# Fitting an antibody to a fungal DRBM protein

A tyrosine lies on a strand of the target, close to a helix, with two aromatic side chains of an antibody resting against it. The target is a DRBM domain-containing protein from Rhizoctonia solani, and the binder is an antibody Fv, followed here through a ranked series of mutants. Every structure and binding outcome is computed, and none is measured.

Target sequence: MSTNFSVNPDDFVMKLNNLLQAKGKLNTLSWRETSSGPAHGPEWTISAYINNQEYGYGTHRTKQGARHQAARMALDQLALLDSIDEDDLQEFD

Starting design: VH: QVQLQQWGAGLLKPSETLSLTCAVYGGSFSDGKWSWIRQPPGKGLEWIGEITQSGTTNYNPSLKSRVTMSVDTSKNQFSLKVSSVTAADTAVYFCARSELISPRSFVWGKGTTVTVSS VL: QSVLTQPPSASGTPGQRVSISCSGSSSSYARIYVWWYQQLPGTAPKLLIFGDNKRPSGVPDRFSGSKSGTSASLAISGLRSEDEADYYCAARIPILQAWVFGTGTKVTVL

The predicted pose of the binder on its target:
Amino acid sequence: MSTNFSVNPDDFVMKLNNLLQAKGKLNTLSWRETSSGPAHGPEWTISAYINNQEYGYGTHRTKQGARHQAARMALDQLALLDSIDEDDLQEFD
Amino acid sequence: QVQLQQWGAGLLKPSETLSLTCAVYGGSFSDGKWSWIRQPPGKGLEWIGEITQSGTTNYNPSLKSRVTMSVDTSKNQFSLKVSSVTAADTAVYFCARSELISPRSFVWGKGTTVTVSS
Amino acid sequence: QSVLTQPPSASGTPGQRVSISCSGSSSSYARIYVWWYQQLPGTAPKLLIFGDNKRPSGVPDRFSGSKSGTSASLAISGLRSEDEADYYCAARIPILQAWVFGTGTKVTVL
């Protein structure tokens, strides 16, 4: 029985696509995936790469769930990057 | 399946350049990120940097000015150089592999002790 | 500066439960996964937990991981003398393209 009932995985994937489109970087987005475990119940790992750098990854029983988690992490990281750029780098070494 | 064998000079004087090499067996060199991680005596682990088969590097920001990594794809080897060493660079140095696409964990070499005389 | 802070030591008697915290200095750690490594004296570290709470094959189920906010925790239930080791958390920080290790915790079995 499926338990994925209230979350729309496309919300974070769509948000990531929209953010990158607004920055003119959507064409640098790629998804890489692997699976492990038994064939009848594999676990998927999906990574979001932007300009050949990994910005998010997720592991889930479904590809859609793994992509959702990866997109969410990438959005968090992109938001952090923008904050660092605005704050100057006085605290970084 | 992946096996890592490392070597290099273990005793250095201050200001010399540390040079270590790690050979990779039993796996595809192109499928990994190849790291160096060090541990000073009685202290914790410090990630130094990583390199891919194509030569792309990422370094620990606190060490970046003194660190250079390189690959020799014909021999499935990767190397670390740390310039201008001091006693603070005394440590066990490990080479390690993580997955290229979605790094999940390190597979560690056995370590090489490097001592910088005071 | 990115730091994962652990208590320097923890102890327990055989059979007890010991927990080790790993606290991120930045809010950026809230959604970043944490790994845990065990290092026995004189050896290379060994993976115990990946992805906050997942246990690789061969690791006893008395080792467990959890994460809430920027703080992760490793728990050892049913403590045994062979669990006396150093324990490190680690995280991959994507915007830095770098790994950060925690400060380390020495577990002593009394």

HC and LC mark the antibody's heavy and light chains, and residues with neither label belong to the target. Numbering runs sequentially along each chain and follows no antibody scheme.

That tyrosine is Y57, and its partners are LC Y33 and LC W35. Nearby, the light chain's CDR-L1 and CDR-L3 loops meet a helical face carrying R72, M73, D76, Q77 and L80.

## 1. LC S28I/R31N/I32L

What LC S28I/R31N/I32L does to predicted binding is strengthen it over the start. All three positions lie in CDR-L1. LC I28 offers L80 a larger hydrophobic surface than serine does, and LC L32 settles against M73, whereas the isoleucine only grazes Q77. LC N31 trades the arginine's salt bridge to D76 for a hydrogen bond and gives up its contact with R72.

Better hydrophobic packing may explain the gain, though this mutant alone cannot divide the credit. All three substitutions are carried forward.

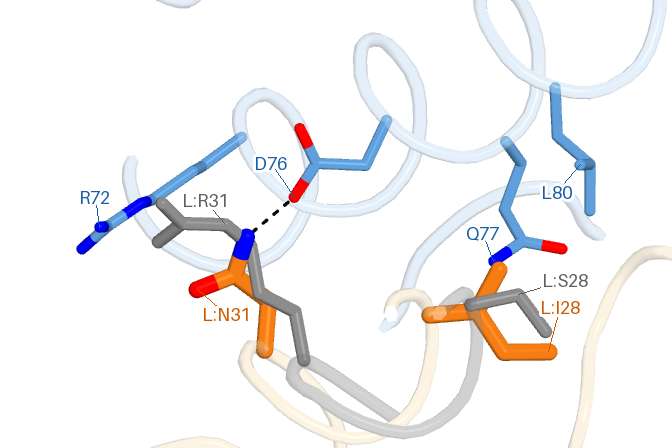
LC R31N and LC S28I near R72, D76 and L80, with old side chains in gray, new ones in orange and target residues in blue. In every panel, a dashed line is a polar contact in that particular model; the description keeps to bonds found in a majority of the models.

## 2. LC L32I

After LC L32I, the predicted affinity is lower than that of the best design so far. Both isomers touch M73, so the contacts alone do not explain the loss. Isoleucine branches closer to the backbone and may fit the space less comfortably. LC L32 stays.

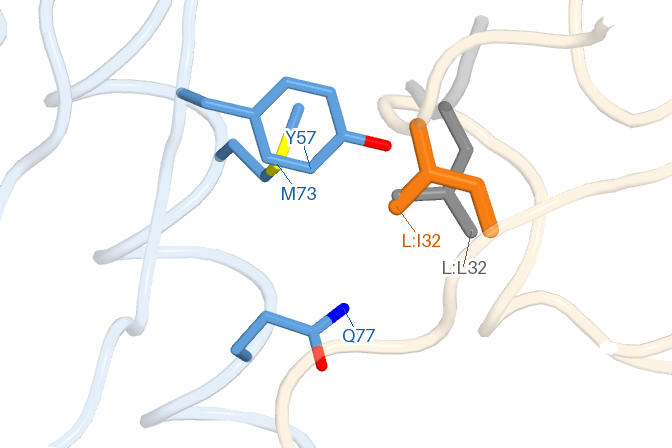
LC L32I beside Y57, M73 and Q77.

## 3. LC G51F

LC G51F: modelled binding improves over the best design so far. This CDR-L2 glycine makes no lasting target contact, while phenylalanine lies across the strand residues T45, Y57, G58 and T59. Elsewhere, HC I101 picks up R32 and LC K54 picks up T59. The ring probably covers a surface that glycine leaves bare, and it is kept.

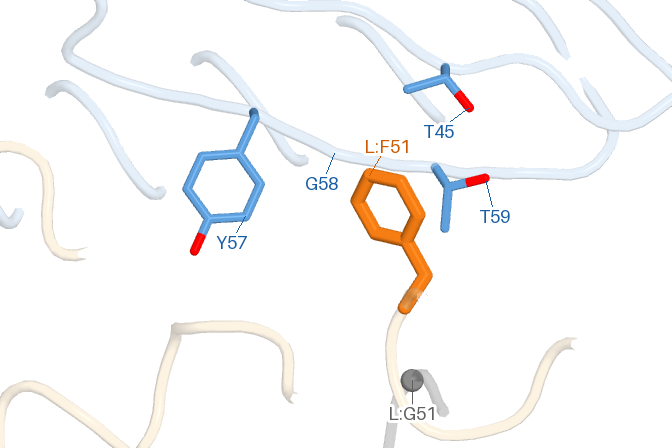
LC G51F with T45, Y57, G58 and T59.

## 4. LC I93L

LC I93L leaves predicted binding about as it is. The isoleucine in CDR-L3 only brushes Q77, and leucine finds no regular partner. A salt bridge from HC K33 to E54 and a hydrogen bond from HC N58 to Q53 appear without evident benefit. The substitution is not kept.

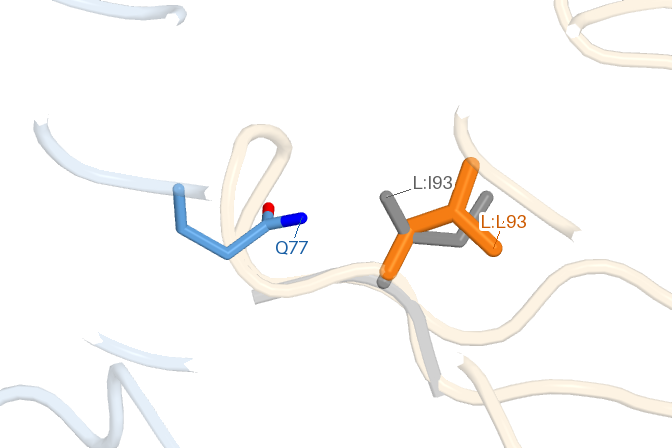
LC I93L near Q77.

## 5. HC I101Y with LC F51H/I95W

After HC I101Y and LC F51H/I95W, the computed affinity is far lower. In the best design so far, HC I101 rests on R32, T34 and T45, LC F51 covers the patch around Y57, and LC I95 sits against Q77, L80 and L81.

The mutant cannot be placed reliably on the target, so its contacts are unknown. Two bulky rings and a more polar histidine could each disturb the fit, and none can be singled out. All three are dropped.

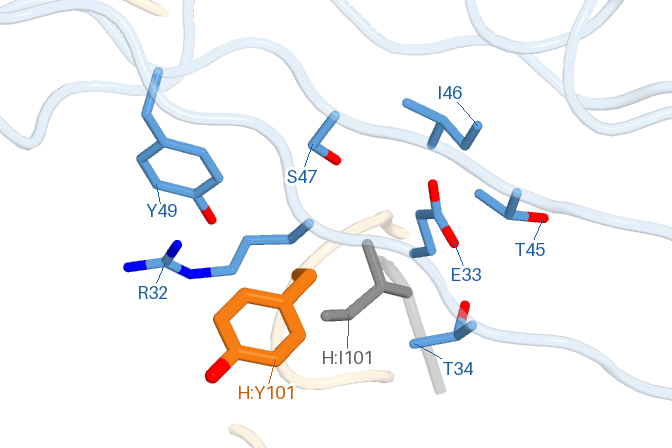
HC I101Y with target residues including R32, T34 and T45.

## 6. LC I95H

LC I95H: predicted binding deteriorates sharply. Isoleucine lies against Q77, L80 and L81, with a backbone hydrogen bond to Q77. With histidine, the antibody docks differently and this residue merely skims R32. A flat, polar ring seems a poor replacement for an aliphatic side chain beside two leucines, and LC I95 remains.

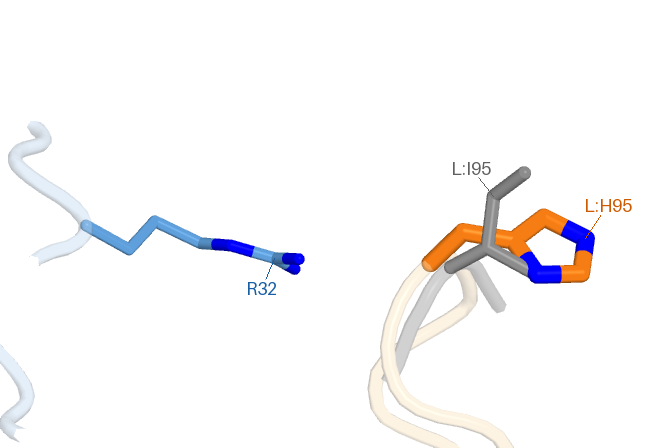
LC I95H near R32, with the old binder laid onto the new pose.

## 7. LC P94E

What LC P94E does to modelled binding is weaken it greatly. This CDR-L3 proline nestles among Y55, Y57, M73 and Q77. Glutamate gains a backbone hydrogen bond to Q77, but loses M73 and brings a negative charge close to E54.

Although LC I28 now reaches Q77, LC R92 lets go of Y57 and LC Q97 loses its hydrogen bond to the E54 backbone. Charge repulsion and a less constrained loop may both contribute. Proline stays.

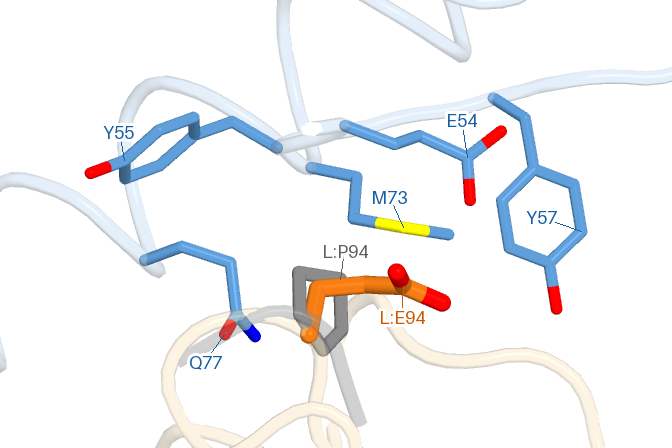
LC P94E among E54, Y55, Y57, M73 and Q77.

## 8. LC N31Y

After LC N31Y, the expected affinity is lower. Asparagine forms a hydrogen bond with D76, whereas tyrosine simply leans against it. The carboxylate is probably better served by a polar partner than by contact with a ring, so the mutant is set aside.

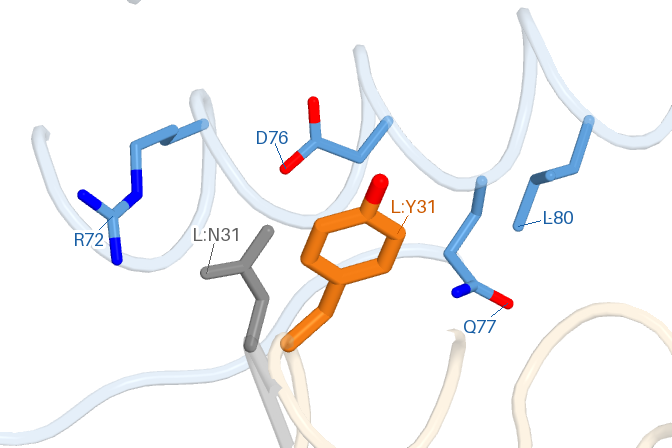
LC N31Y beside R72, D76, Q77 and L80.

## 9. LC P94L

LC P94L: computed binding falls far below the best design so far. Leucine touches all of proline's partners and E54 as well. However, LC R92 again loses its packing and backbone hydrogen bond with Y57, and LC I95 slips off L80.

Since a neutral replacement also fares badly, charge is unlikely to be the whole story here. Proline, which is retained, probably shapes the loop so that its neighbors can reach the target.

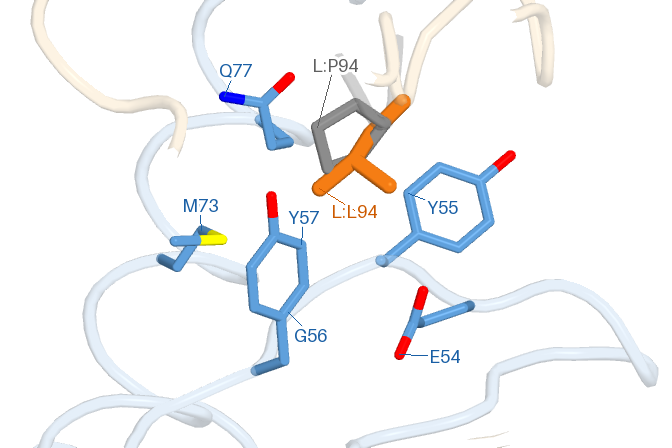
LC P94L among E54, Y55, Y57, M73 and Q77.

## 10. LC Y33N

LC Y33N is predicted to weaken binding. This CDR-L1 tyrosine spans Y57, G58, T59 and M73 and forms a hydrogen bond to the T59 backbone. With asparagine, the antibody takes another orientation in which the residue hardly reaches Q53. The small amide is probably too short to link strand and helix, so tyrosine stays.

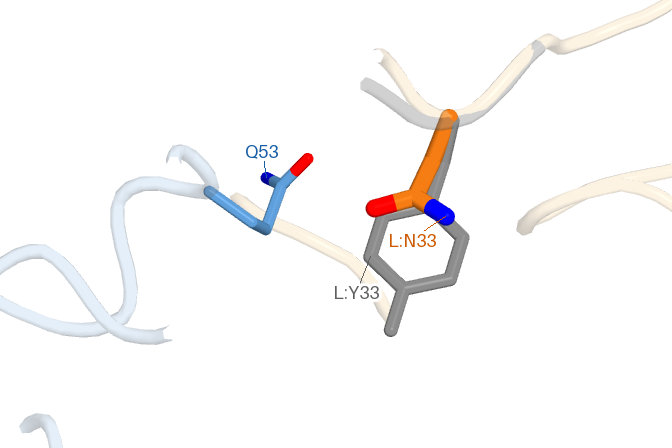
LC Y33N near Q53, with the old binder superimposed on the new pose.

## 11. HC E99R with LC L32F/K54L

After HC E99R and LC L32F/K54L, the predicted affinity is much lower. Beforehand, HC E99 in CDR-H3 has only a glancing contact with Y49, LC L32 meets M73, and LC K54 lies against E43 and T59, with a salt bridge to E43.

No trustworthy arrangement emerges for the mutant. The charge reversal, the larger ring and the removal of the lysine are all possible causes, and none is carried forward.

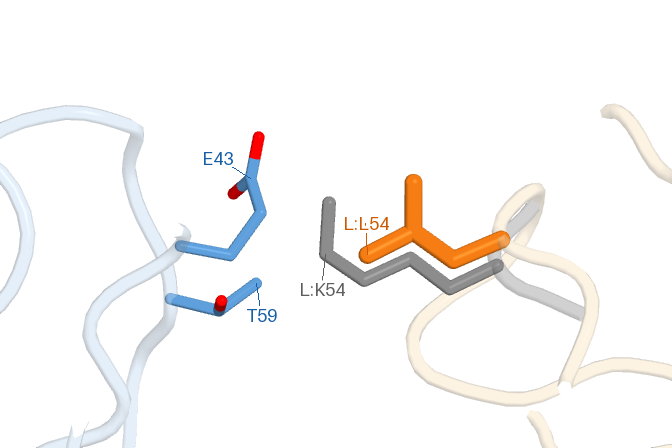
LC K54L beside E43 and T59, with the mutant laid onto the earlier design's pose.

## 12. LC I95Q

LC I95Q: modelled binding deteriorates severely. The antibody again shifts, and glutamine makes a backbone hydrogen bond to R32 in place of isoleucine's contacts with Q77, L80 and L81. Two polar replacements now behave alike, suggesting that hydrophobic packing here helps anchor the whole antibody. Isoleucine is kept.

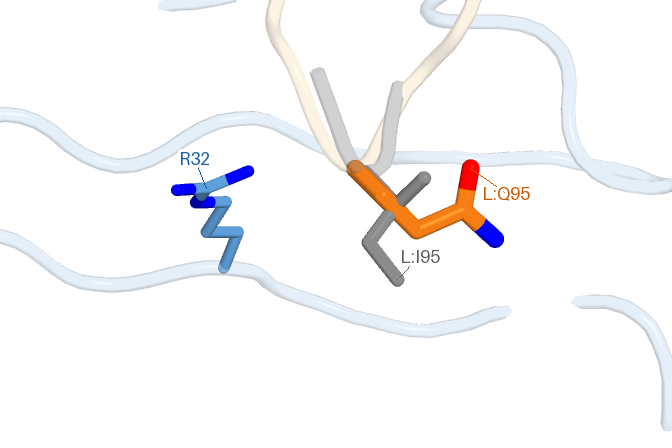
LC I95Q near R32, with the old binder overlaid on the new pose.

## 13. HC S102R with LC R92S/I95W

What HC S102R and LC R92S/I95W do to predicted binding is weaken it drastically. HC S102 scarcely meets T34, but LC R92 has a salt bridge to E54 as well as its hold on Y57, and LC I95 grips the helix.

The mutant's placement is too uncertain to interpret. Serine cannot match arginine's reach, and tryptophan may be too large, but LC I95W has appeared only in combinations and cannot take the blame alone. The design stays unchanged.

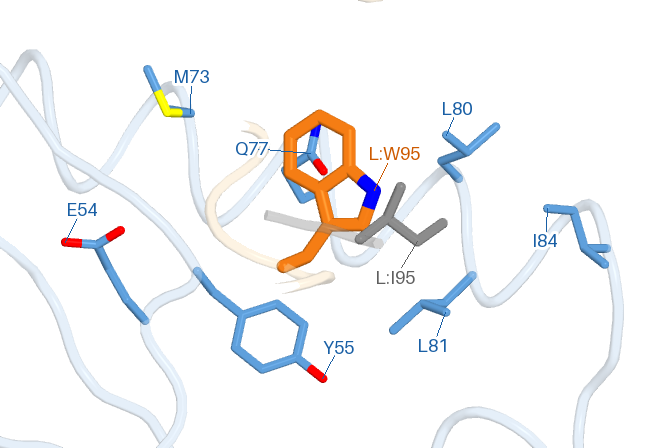
LC I95W near Y55, Q77, L80 and L81, with the mutant laid onto the earlier design's pose.

## 14. HC N58Q

After HC N58Q, the computed affinity is about the same. Neither amide holds a consistent target contact from this CDR-H2 position, so the extra methylene presumably has little to act on. Asparagine remains.

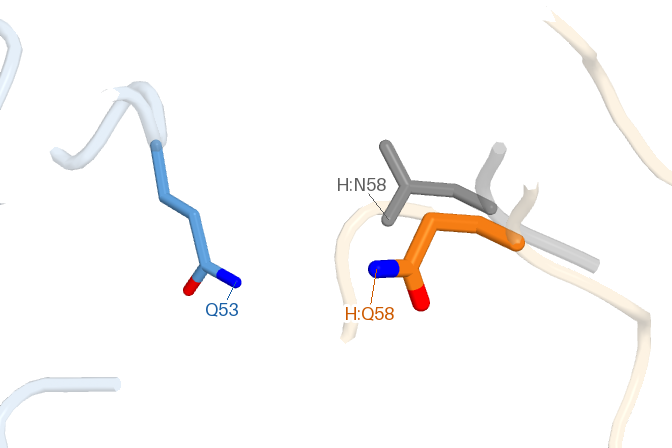
HC N58Q near Q53.

## 15. LC F51L/R92K/Q97L

LC F51L/R92K/Q97L: expected binding drops steeply. LC L51 keeps Y57 but gives up T45, G58 and T59. LC K92 only grazes Y57, without the arginine's backbone hydrogen bond or its salt bridge to E54. LC L97 still touches Q53 but loses the hydrogen bond to the E54 backbone.

LC P94 also comes away from Y57. The loss may reflect a general loosening along the strands, with no one substitution isolated as the cause. All are discarded.

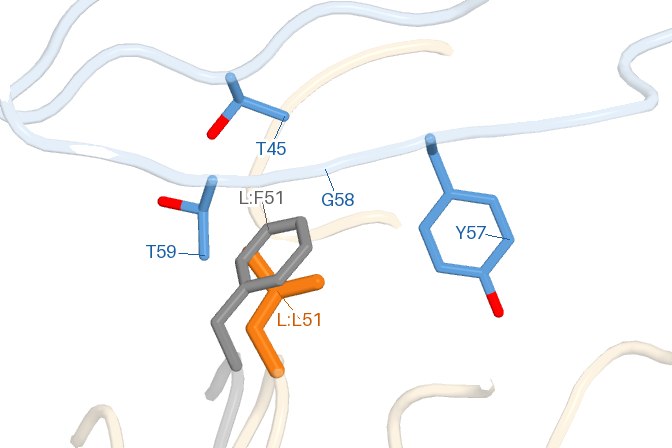
LC F51L with T45, Y57, G58 and T59.

## 16. HC I101R

HC I101R leaves modelled binding essentially unchanged. From CDR-H3, arginine keeps isoleucine's contacts with R32 and T45, loses T34, and puts its positive charge near that of R32. Its long aliphatic stem may supply enough packing to compensate. With nothing gained, isoleucine stays.

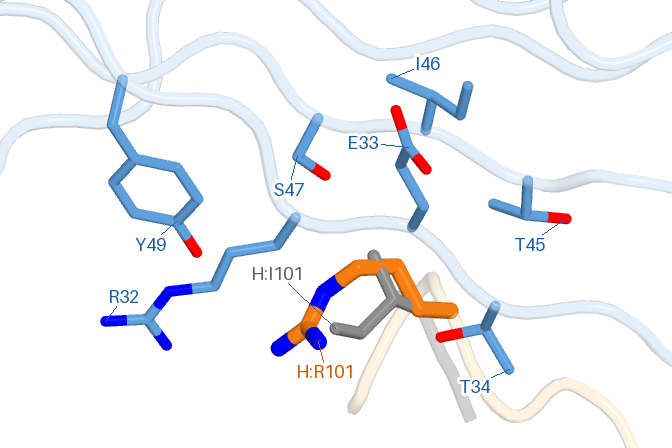
HC I101R with target residues including R32, T34 and T45.

## 17. LC Y33F

After LC Y33F, the predicted affinity is lower. Phenylalanine still covers Y57, G58 and M73, but loses both the packing against T59 and the hydrogen bond to its backbone. Only a hydroxyl separates the two side chains, so that group appears to matter in its own right. Tyrosine is retained.

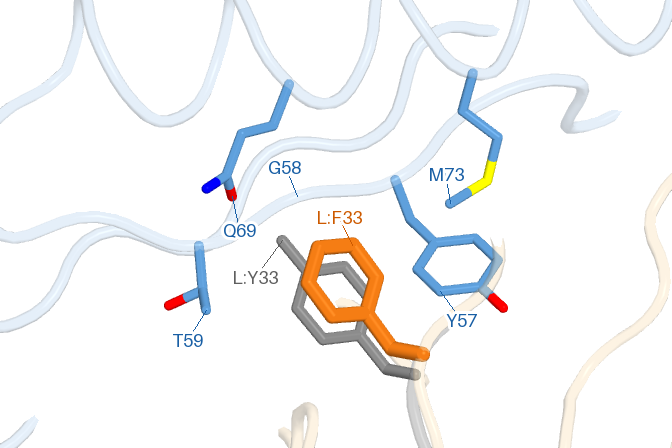
LC Y33F among Y57, G58, T59, Q69 and M73.

## 18. LC N31R

LC N31R: computed binding improves over the best design so far. Arginine, the starting residue here, replaces the hydrogen bond to D76 with a salt bridge and lies along both D76 and R72. These contacts apparently outweigh the nearby positive charge of R72. The substitution is kept, and it suggests that the first mutant gained despite losing this arginine.

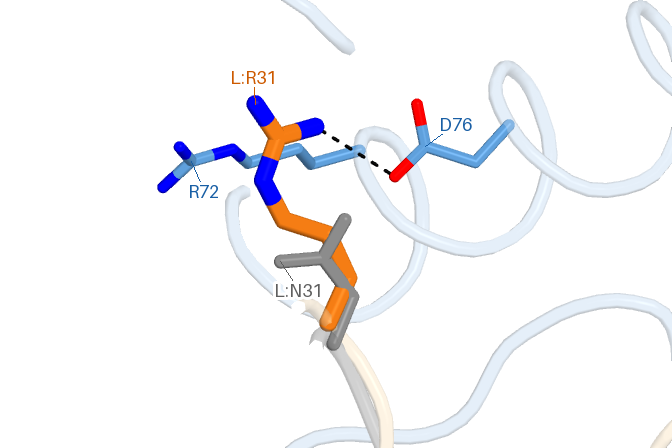
LC N31R beside R72 and D76.

## What this target wants from a binder

The best design overall is mutant 18, which differs from the start by LC S28I/I32L/G51F. It is predicted to bind far better than the start, and its interface is modelled with confidence.

Final design: VH: QVQLQQWGAGLLKPSETLSLTCAVYGGSFSDGKWSWIRQPPGKGLEWIGEITQSGTTNYNPSLKSRVTMSVDTSKNQFSLKVSSVTAADTAVYFCARSELISPRSFVWGKGTTVTVSS VL: QSVLTQPPSASGTPGQRVSISCSGSSSIYARLYVWWYQQLPGTAPKLLIFFDNKRPSGVPDRFSGSKSGTSASLAISGLRSEDEADYYCAARIPILQAWVFGTGTKVTVL

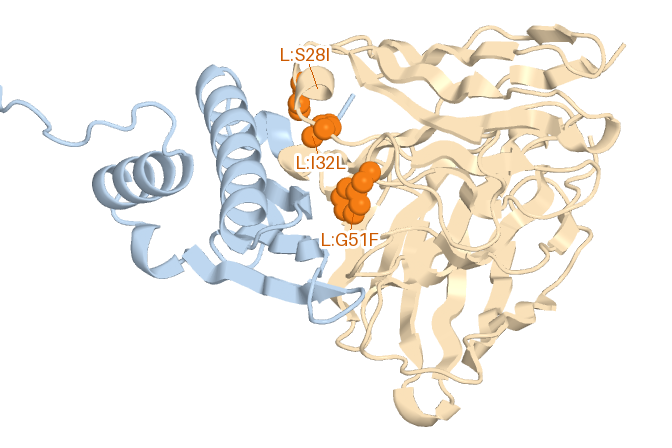
The whole final complex, with the target in pale blue, the binder in pale orange and side chains that differ from the start as orange spheres.

The light chain carries most of the interface. On the strands around Y57, the predictions favor aromatic cover: phenylalanine at LC 51, and tyrosine at LC 33 with its hydrogen bond to the T59 backbone. LC W35 and LC R92 also lie against Y57, and LC K54 pairs with E43, though none of these three is varied alone.

Along the helix, the predictions favor aliphatic side chains, with leucine at LC 32 against M73 and isoleucine at LC 95 against Q77 and L80. Isoleucine at LC 28 also meets L80, but its separate contribution is unknown. Opposite D76, arginine at LC 31 ranks above asparagine, which ranks above tyrosine. Proline is preferred at LC 94, probably for the shape it gives CDR-L3.

The changes to avoid, according to the predictions, are polar residues at LC 95, replacing LC P94, and trimming the hydroxyl or ring from LC Y33. Even isoleucine in place of LC L32 carries a cost, while the single substitutions at LC 93, HC 58 and HC 101 make little predicted difference.